Fitting a helical minibinder to RatA

A phenylalanine stood out on one helix of the bacterial ribosome association toxin RatA, amid a largely nonpolar surface of valines, alanines and prolines. A 65-residue minibinder was modelled with its two helices lying against that surface. All structures and binding outcomes here came from computation, and none was measured.

Target: MRFTITDELPHPLDLVFSTHRDKLEELVEYLPNVESAKTVKREEDGPVVRLENHWVGATSDVPGVVRPWIKAEMLSWIDYAEWDASTHTCRWRLELGVLPGAITAKGETKFREEDGETIADMVGEFVVHPERLPGVPTFVAKKAAPALEKFIVGLISPNLRKSNAAVVEYIDDNL

Starting binder: EEEKEEEEEEEVEEILELLERLIKIARPFQRFLKQHGAYDSDVLEDLEELIEIFEDIYDEIKRAR

Structure prediction before any mutation:
Amino acid sequence: MRFTITDELPHPLDLVFSTHRDKLEELVEYLPNVESAKTVKREEDGPVVRLENHWVGATSDVPGVVRPWIKAEMLSWIDYAEWDASTHTCRWRLELGVLPGAITAKGETKFREEDGETIADMVGEFVVHPERLPGVPTFVAKKAAPALEKFIVGLISPNLRKSNAAVVEYIDDNL
Amino acid sequence: EEEKEEEEEEEVEEILELLERLIKIARPFQRFLKQHGAYDSDVLEDLEELIEIFEDIYDEIKRAR
Repeated sequence: MRFTITDELPHPLDLVFSTHRDKLEELVEYLPNVESAKTVKREEDGPVVRLENHWVGATSDVPGVVRPWIKAEMLSWIDYAEWDASTHTCRWRLELGVLPGAITAKGETKFREEDGETIADMVGEFVVHPERLPGVPTFVAKKAAPALEKFIVGLISPNLRKSNAAVVEYIDDNL
Repeated sequence: EEEKEEEEEEEVEEILELLERLIKIARPFQRFLKQHGAYDSDVLEDLEELIEIFEDIYDEIKRAR
């Protein structure tokens, strides 16, 4: 399933872009649904910075009714991000701890300036591969996969906007 | 042969138990999301569709027994 998100940030383009790219660990304080986030690998190639970010979601946001079904590794993911300052573009791919290998999650965020503010345009793709769902009979997985994709995209979309809000709050407080 | 039938019936029962557990969690979770009002109505509808798929599969298997 493909999805799009557009958001407005009342700050200059280069500041928004570099804050997203470089201030991950500082942004965690502004992300109540995140327990930790760390950049574990950074490679620079001219205007391109490639990051490997390890994220752990907060258990406090997991409703008590579902908590017995959630293992710690399911709340984690790896973000492989390529930040290109020459185009103000981030190409990203996630490896989810939940259903590892069964989900393709990737996309691109383009940052542009409009009237002194920043516009973040995200296009992403989220695909459930039913044949790769462990512990689920294939016929159940195949019937559920399209609905599961729609549900997860809807659940994640507001959280993707929270990253932009965190950047705005961080800049307001610190820069 | 009789042993094979017992294994197949155990597998069917395991699938029914899985579906029952999924529905048993998903319905209270849906009510939780609705009560908190922070989620889009589309999210609630998507979860309903998923629950209905589990219920439909459960009912189909139950009728075939």

That phenylalanine, the target's Phe151, lay between a patch running from Pro63 to Trp69 and another around Phe139 and Val140. Each step made replacements in the reference, the best binder up to that point.

Step 1. F32A/I57V shortened the binder's Phe32, which touched the target's Pro63, and Ile57, which met Phe139, Val140 and Lys143. Taken together, the replacements appeared to disfavor predicted binding, and the reference stayed. No reliable pose emerged, perhaps because nonpolar surface was lost at both ends of the interface.

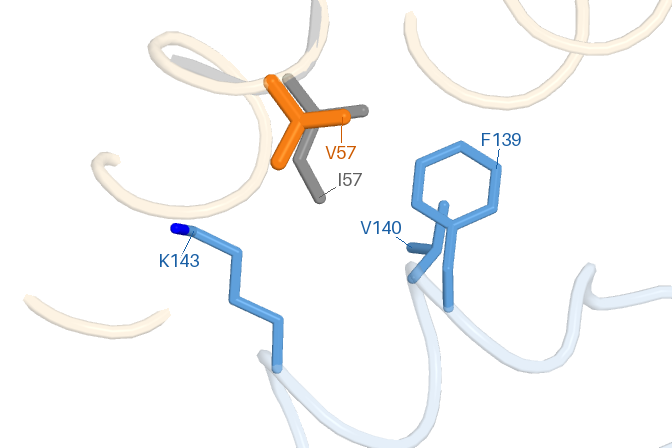
I57V beside the target's Phe139, Val140 and Lys143, with the old side chain gray, the new one orange and target residues blue. Here and below, any dashes link polar atoms that lie close in one sampled model; a bond that most other predictions lack is treated as absent in the text.

Step 2. R21K/V43T/I57L changed the binder's Arg21, against the target's Trp69; Val43, against Phe151 and Gly154; and Ile57 again. The variant brought a predicted affinity gain and became the reference. Lys21 had no steady partner, Thr43 kept valine's contacts, and Leu57 touched Val140 and Lys143, while the binder's Leu33 gained Leu155. Packing may have settled better, though no single replacement could be credited.

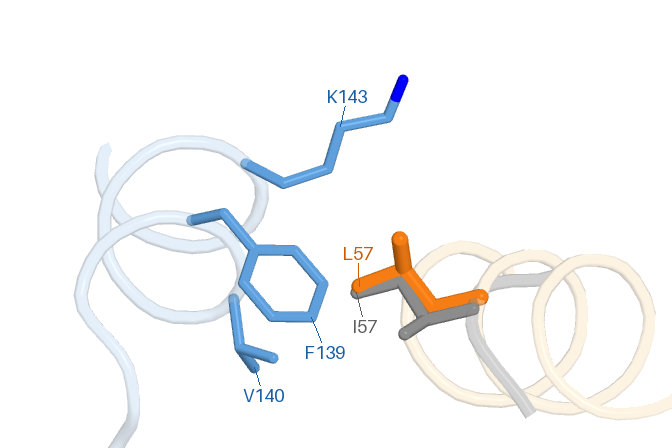
I57L with the target's Phe139, Val140 and Lys143.

Step 3. I15T/F32Y introduced hydroxyls at the binder's Ile15, which rested on the target's Pro137 and Phe139, and Phe32, on Pro63. The variant was expected to surpass the reference in binding, and both replacements were carried forward. The partners stayed the same, leaving the gain unexplained, although both positions evidently accepted some polarity.

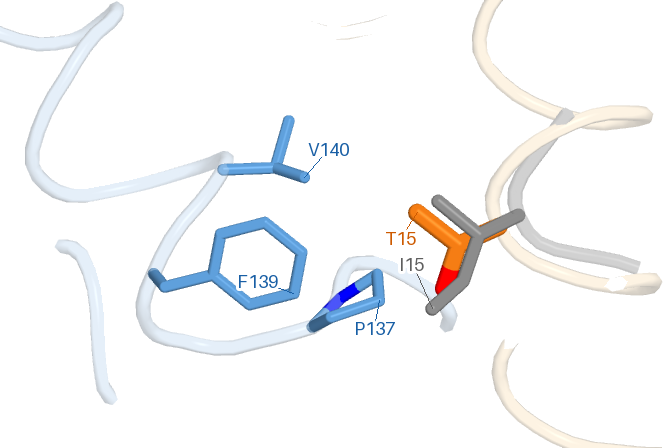
I15T with the target's Pro137, Phe139 and Val140.

Step 4. I53G/F54W altered neighbors in the binder's second helix, where Ile53 touched the target's Lys143 and Phe54 touched Ala144. The pair appeared to strongly disfavor predicted binding and was dropped. The complex could not be modelled with confidence. Glycine may have loosened the helix, or tryptophan may have crowded the interface.

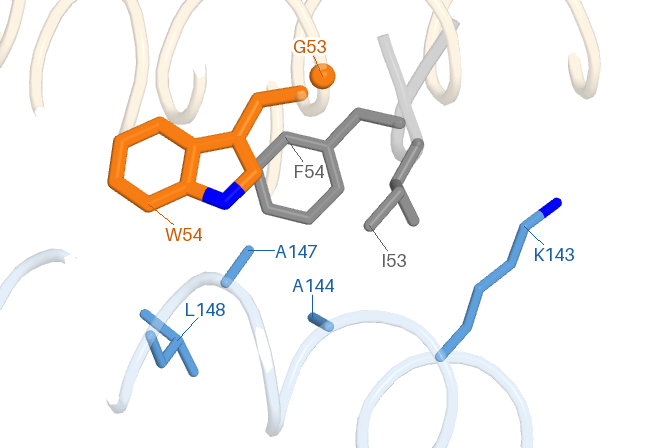
I53G/F54W with the target's Lys143, Ala144, Ala147 and Leu148.

Step 5. Y32E/I61V replaced the binder's Tyr32, on the target's Pro63, and Ile61, on Phe139. Predicted affinity rose, making this the reference. Val61 kept its partner, while Glu32 touched Pro63 and Val65 and hydrogen-bonded to the backbone of Gly64 and Val65. A carboxylate suits the free amide groups at the start of a helix, which plausibly contributed.

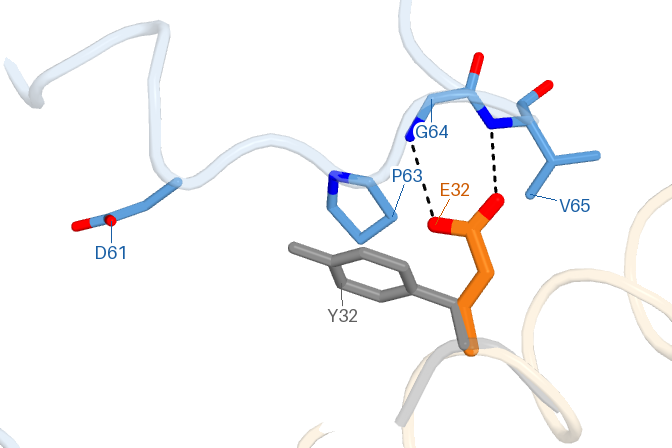
Y32E with the target's Asp61, Pro63, Gly64 and Val65.

Step 6. Y39E/T43F changed the binder's loop residue Tyr39, on the target's Leu155, and Thr43, on Phe151 and Gly154. The variant was expected to bind far less well than the reference, which was retained. Its placement was uncertain. Glutamate would cover leucine poorly, and a ring might not fit where the helices approached closely at Gly154.

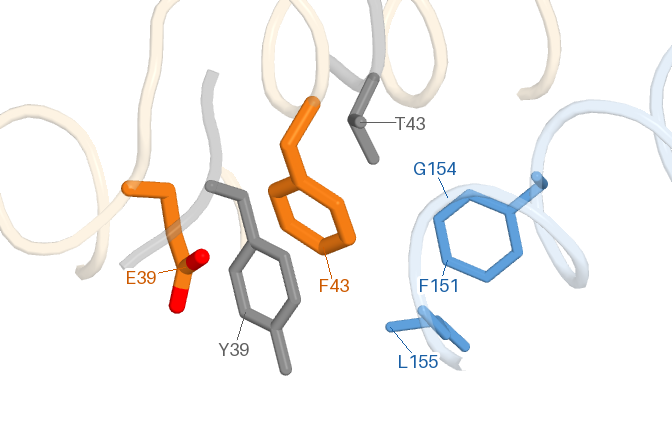
Y39E/T43F with the target's Phe151, Gly154 and Leu155.

Step 7. D46Q/L50A replaced the binder's Asp46, beside the target's Lys150 and Phe151, and Leu50, which lay on Ala144, Ala147 and Leu148. Together they appeared highly unfavorable for predicted binding and were discarded. No convincing pose remained. Alanine probably left a hollow over the target's small side chains, and glutamine removed a negative charge near Lys150.

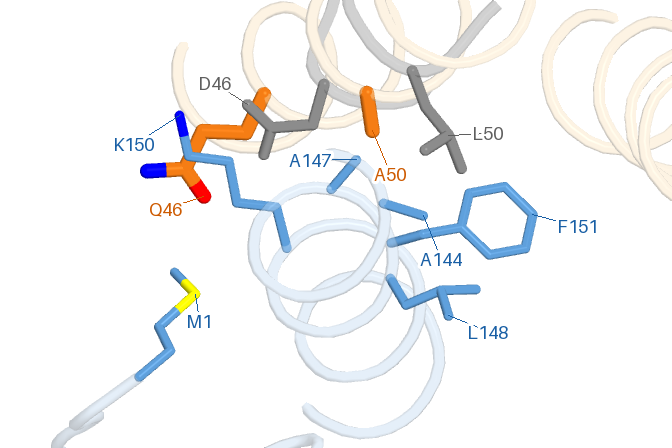
D46Q/L50A with the target's Ala144, Ala147, Leu148, Lys150 and Phe151.

Step 8. L19Y/L57F put rings at the binder's Leu19, on the target's Val140, and Leu57, then on Phe139, Val140 and Lys143. A large predicted affinity loss left the reference in place. Tyr19 hydrogen-bonded to the Gly135 backbone, and Phe57 touched Pro137 and Val140. The binder's first helix gained contacts with Val65 and Trp69 but lost others with Val136, Pro137 and Phe139, suggesting that the added bulk displaced it.

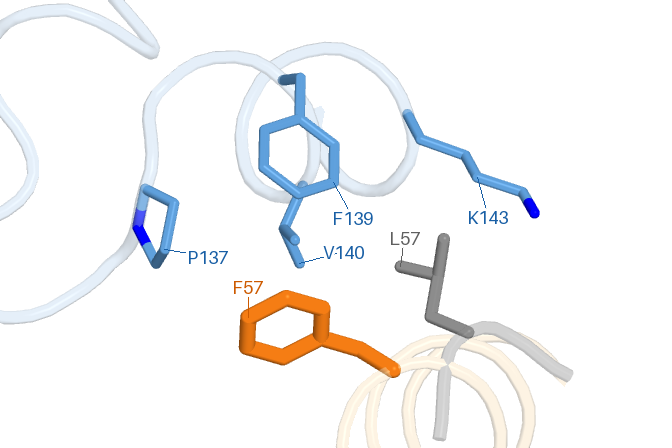
L57F with the target's Pro137, Phe139, Val140 and Lys143.

Step 9. L19E/I25V changed the binder's Leu19, on the target's Val140, and Ile25, on Trp69. The variant was expected to fall far short of the reference in binding and was set aside. It had no dependable pose. A charge against Val140 was probably costly, and valine offered the tryptophan less surface.

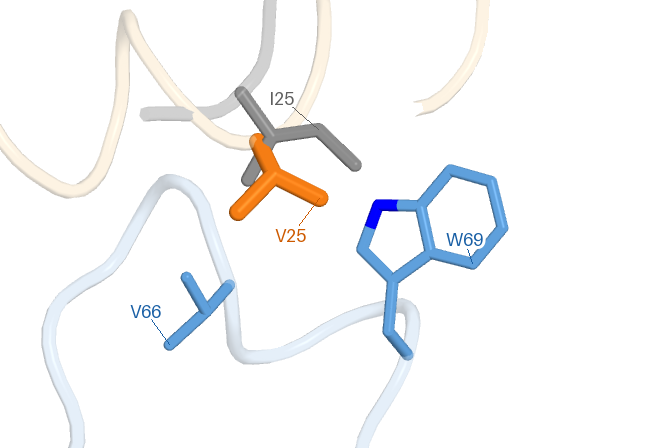
I25V, laid onto the earlier design's pose, with the target's Val66 and Trp69.

Step 10. E32M/L50P replaced the binder's Glu32, bonded to the target's Gly64 and Val65 backbone, and Leu50, on Ala144, Ala147 and Leu148. The combination appeared to sharply weaken predicted binding and was not kept. Its docking was unresolved. Methionine could not reproduce the carboxylate's hydrogen bonds, and proline likely disrupted the second helix.

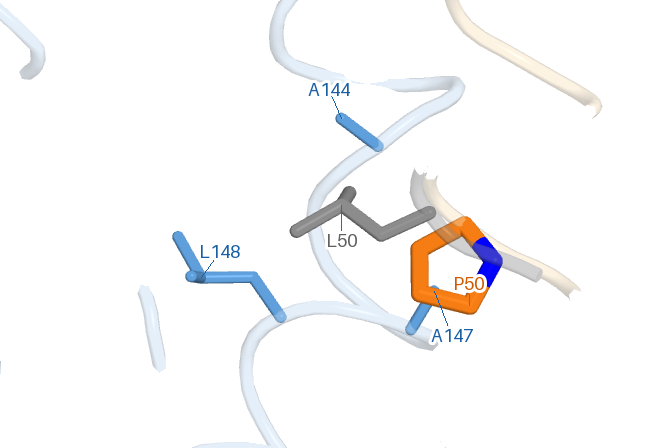
L50P, laid onto the earlier design's pose, with the target's Ala144, Ala147 and Leu148.

Step 11. D46F/L50W enlarged the binder's Asp46, next to the target's Lys150 and Phe151, and Leu50, over Ala144, Ala147 and Leu148. Predicted affinity fell steeply, and the reference stood. No trustworthy complex formed, perhaps because rings on successive turns held the helices apart.

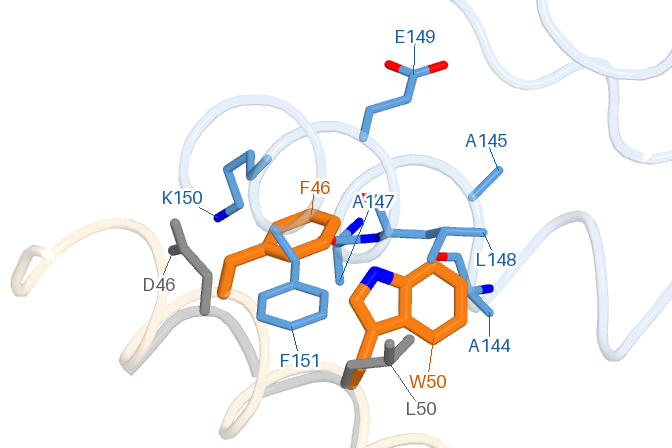
D46F/L50W, laid onto the earlier design's pose, with the target's Ala144, Ala147, Leu148, Lys150 and Phe151.

Step 12. P28K/F29L changed the binder's Pro28, on the target's Val65, and Phe29, on Pro63, Val66 and Phe151. The variant was expected to bind about as well as the reference and was not adopted. Lys28 still touched Val65, and Leu29 met Pro63, Val65 and Phe151. A ring at position 29 thus seemed dispensable.

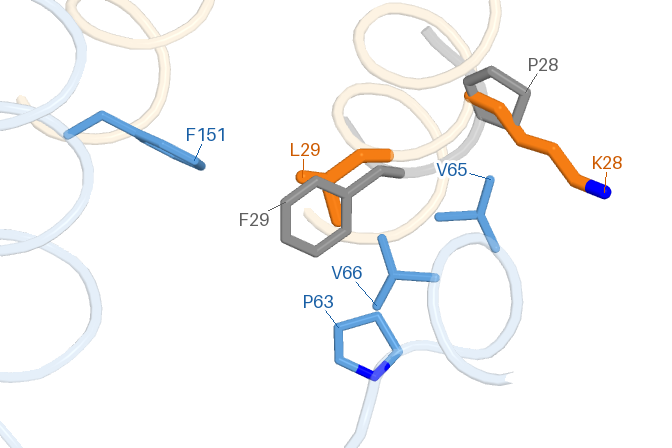
P28K/F29L with the target's Pro63, Val65, Val66 and Phe151.

Step 13. F29I/L50V/V61Y revisited the binder's Phe29, on the target's Pro63, Val66 and Phe151, and Leu50, on Ala144, Ala147 and Leu148, and enlarged Val61, on Phe139. The trio appeared to disfavor predicted binding and was dropped. Ile29 touched only Val65 and Val66, Val50 lost Ala144, and Tyr61 stayed on Phe139. Other contacts shifted too, but isoleucine and valine, both branched near the backbone, may have lacked the necessary reach.

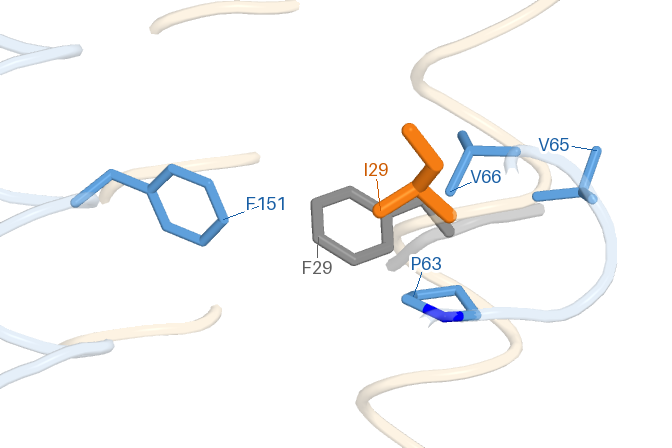
F29I with the target's Pro63, Val65, Val66 and Phe151.

Step 14. L19F/E49K replaced the binder's Leu19, on the target's Val140, and Glu49, which touched Ala147 and formed a salt bridge with Lys150. The result was a large predicted affinity loss, so neither was kept. No pose was credible. Lysine would repel Lys150, and phenylalanine may have fitted Val140 poorly.

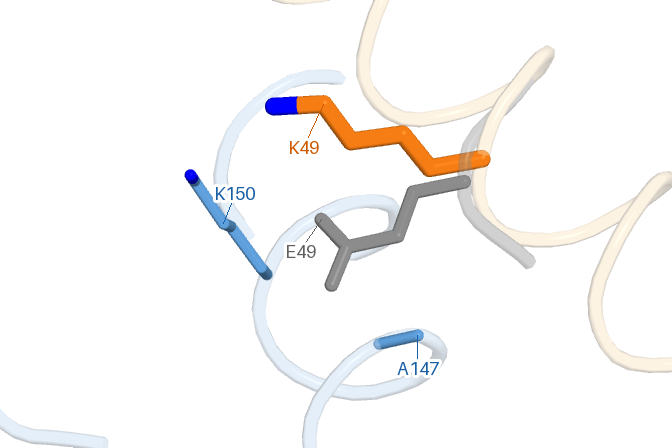
E49K with the target's Ala147 and Lys150.

Step 15. L18I/L19V/I53L reshaped the binder's Leu18, Leu19 and Ile53, which touched the target's Val136, Val140 and Lys143, respectively. The variant was expected to trail the reference badly in binding and was discarded. It could not be placed reliably. All the replacements were nonpolar, so side-chain shape or helix stability probably mattered.

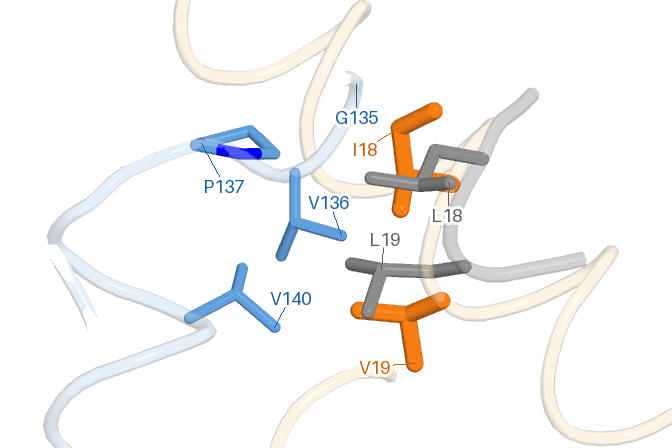
L18I/L19V with the target's Gly135, Val136, Pro137 and Val140.

Step 16. F29L/L44I changed the binder's Phe29, on the target's Pro63, Val66 and Phe151, and Leu44, which had no consistent target contact. The pair appeared to favor predicted binding and became the reference. Leu29 kept those partners and added Val65, while Glu32 lost its packing on Val65 but retained its hydrogen bonds. Ile44 stayed off the target. Since F29L had only broken even alongside P28K, its companion replacement seemed to matter.

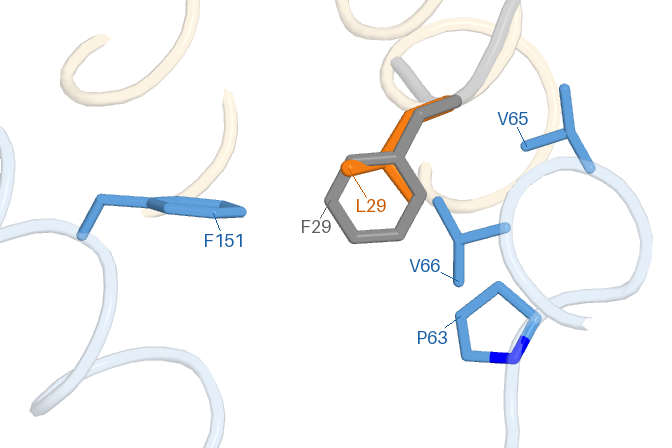
F29L with the target's Pro63, Val65, Val66 and Phe151.

Step 17. E32Y/L33M replaced the binder's Glu32, on the target's Pro63 and bonded to the Gly64 and Val65 backbone, and Leu33, on Phe151 and Leu155. Predicted affinity was about level, and the reference remained. Tyr32 touched Pro63 and Val65 without those bonds, and Met33 kept only Phe151. The binder's Thr43 gained Leu155 while Tyr39 lost Pro158, so gains and losses may have cancelled.

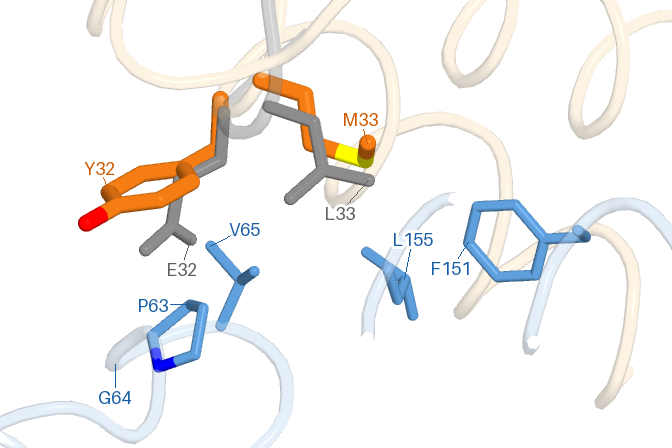
E32Y/L33M with the target's Pro63, Gly64, Val65, Phe151 and Leu155.

Step 18. E32Y/I53V again replaced the binder's backbone-binding Glu32, now along with Ile53, on the target's Lys143. The variant was expected to fall short of the reference in binding and was not kept. Tyr32 touched only Pro63, Val53 met Lys143 and Ala144, and the binder's Tyr39 lost Pro158. The missing hydrogen bonds may have gone uncompensated here, or valine may have fitted less well.

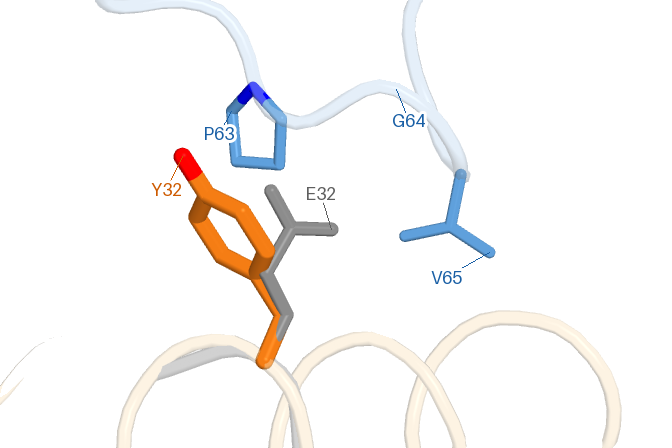
E32Y with the target's Pro63, Gly64 and Val65.

The best design came from step 16 and carried I15T/R21K/F29L/F32E/V43T/L44I/I57L/I61V. It was predicted to bind far better than the starting binder, with a confidently modelled interface.

Final binder: EEEKEEEEEEEVEETLELLEKLIKIARPLQRELKQHGAYDSDTIEDLEELIEIFEDLYDEVKRAR

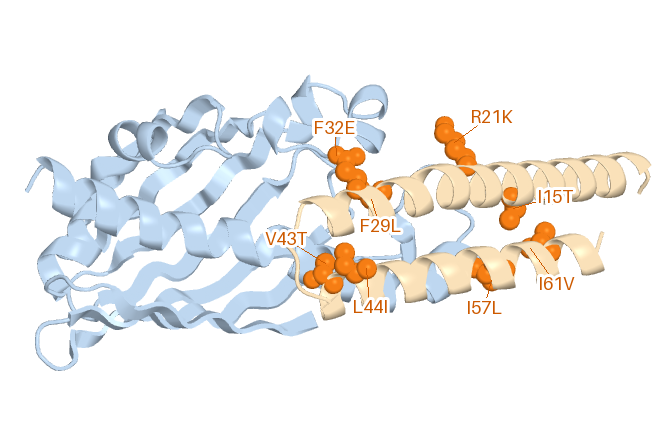
The final complex, with the target pale blue, the binder pale orange and side chains that differ from the start as orange spheres.

The predictions favored medium-sized nonpolar side chains along the interface, though replacements always came in groups and individual preferences remained inferences. The binder's Leu29, Leu33 and Leu47 gathered around the target's Phe151, Leu50 covered Ala144, Ala147 and Leu148, and Leu19 and Leu57 met Val140. Leu18 on Val136, Ile25 on Trp69, Tyr39 on Leu155 and Ile53 on Lys143 extended that packing.

Among polar residues, the predictions favored acidic Asp46 and Glu49 near the target's Lys150 and accepted small threonines at binder positions 15 and 43. Glu32 suited the Gly64 and Val65 backbone, although tyrosine matched it in one combination. The changes to avoid were those accompanying predicted losses: any tested departure from Leu19, Leu50 or Ile53, aromatic bulk at 43, 46 or 57, a positive charge at 49, and glycine or proline within the second helix.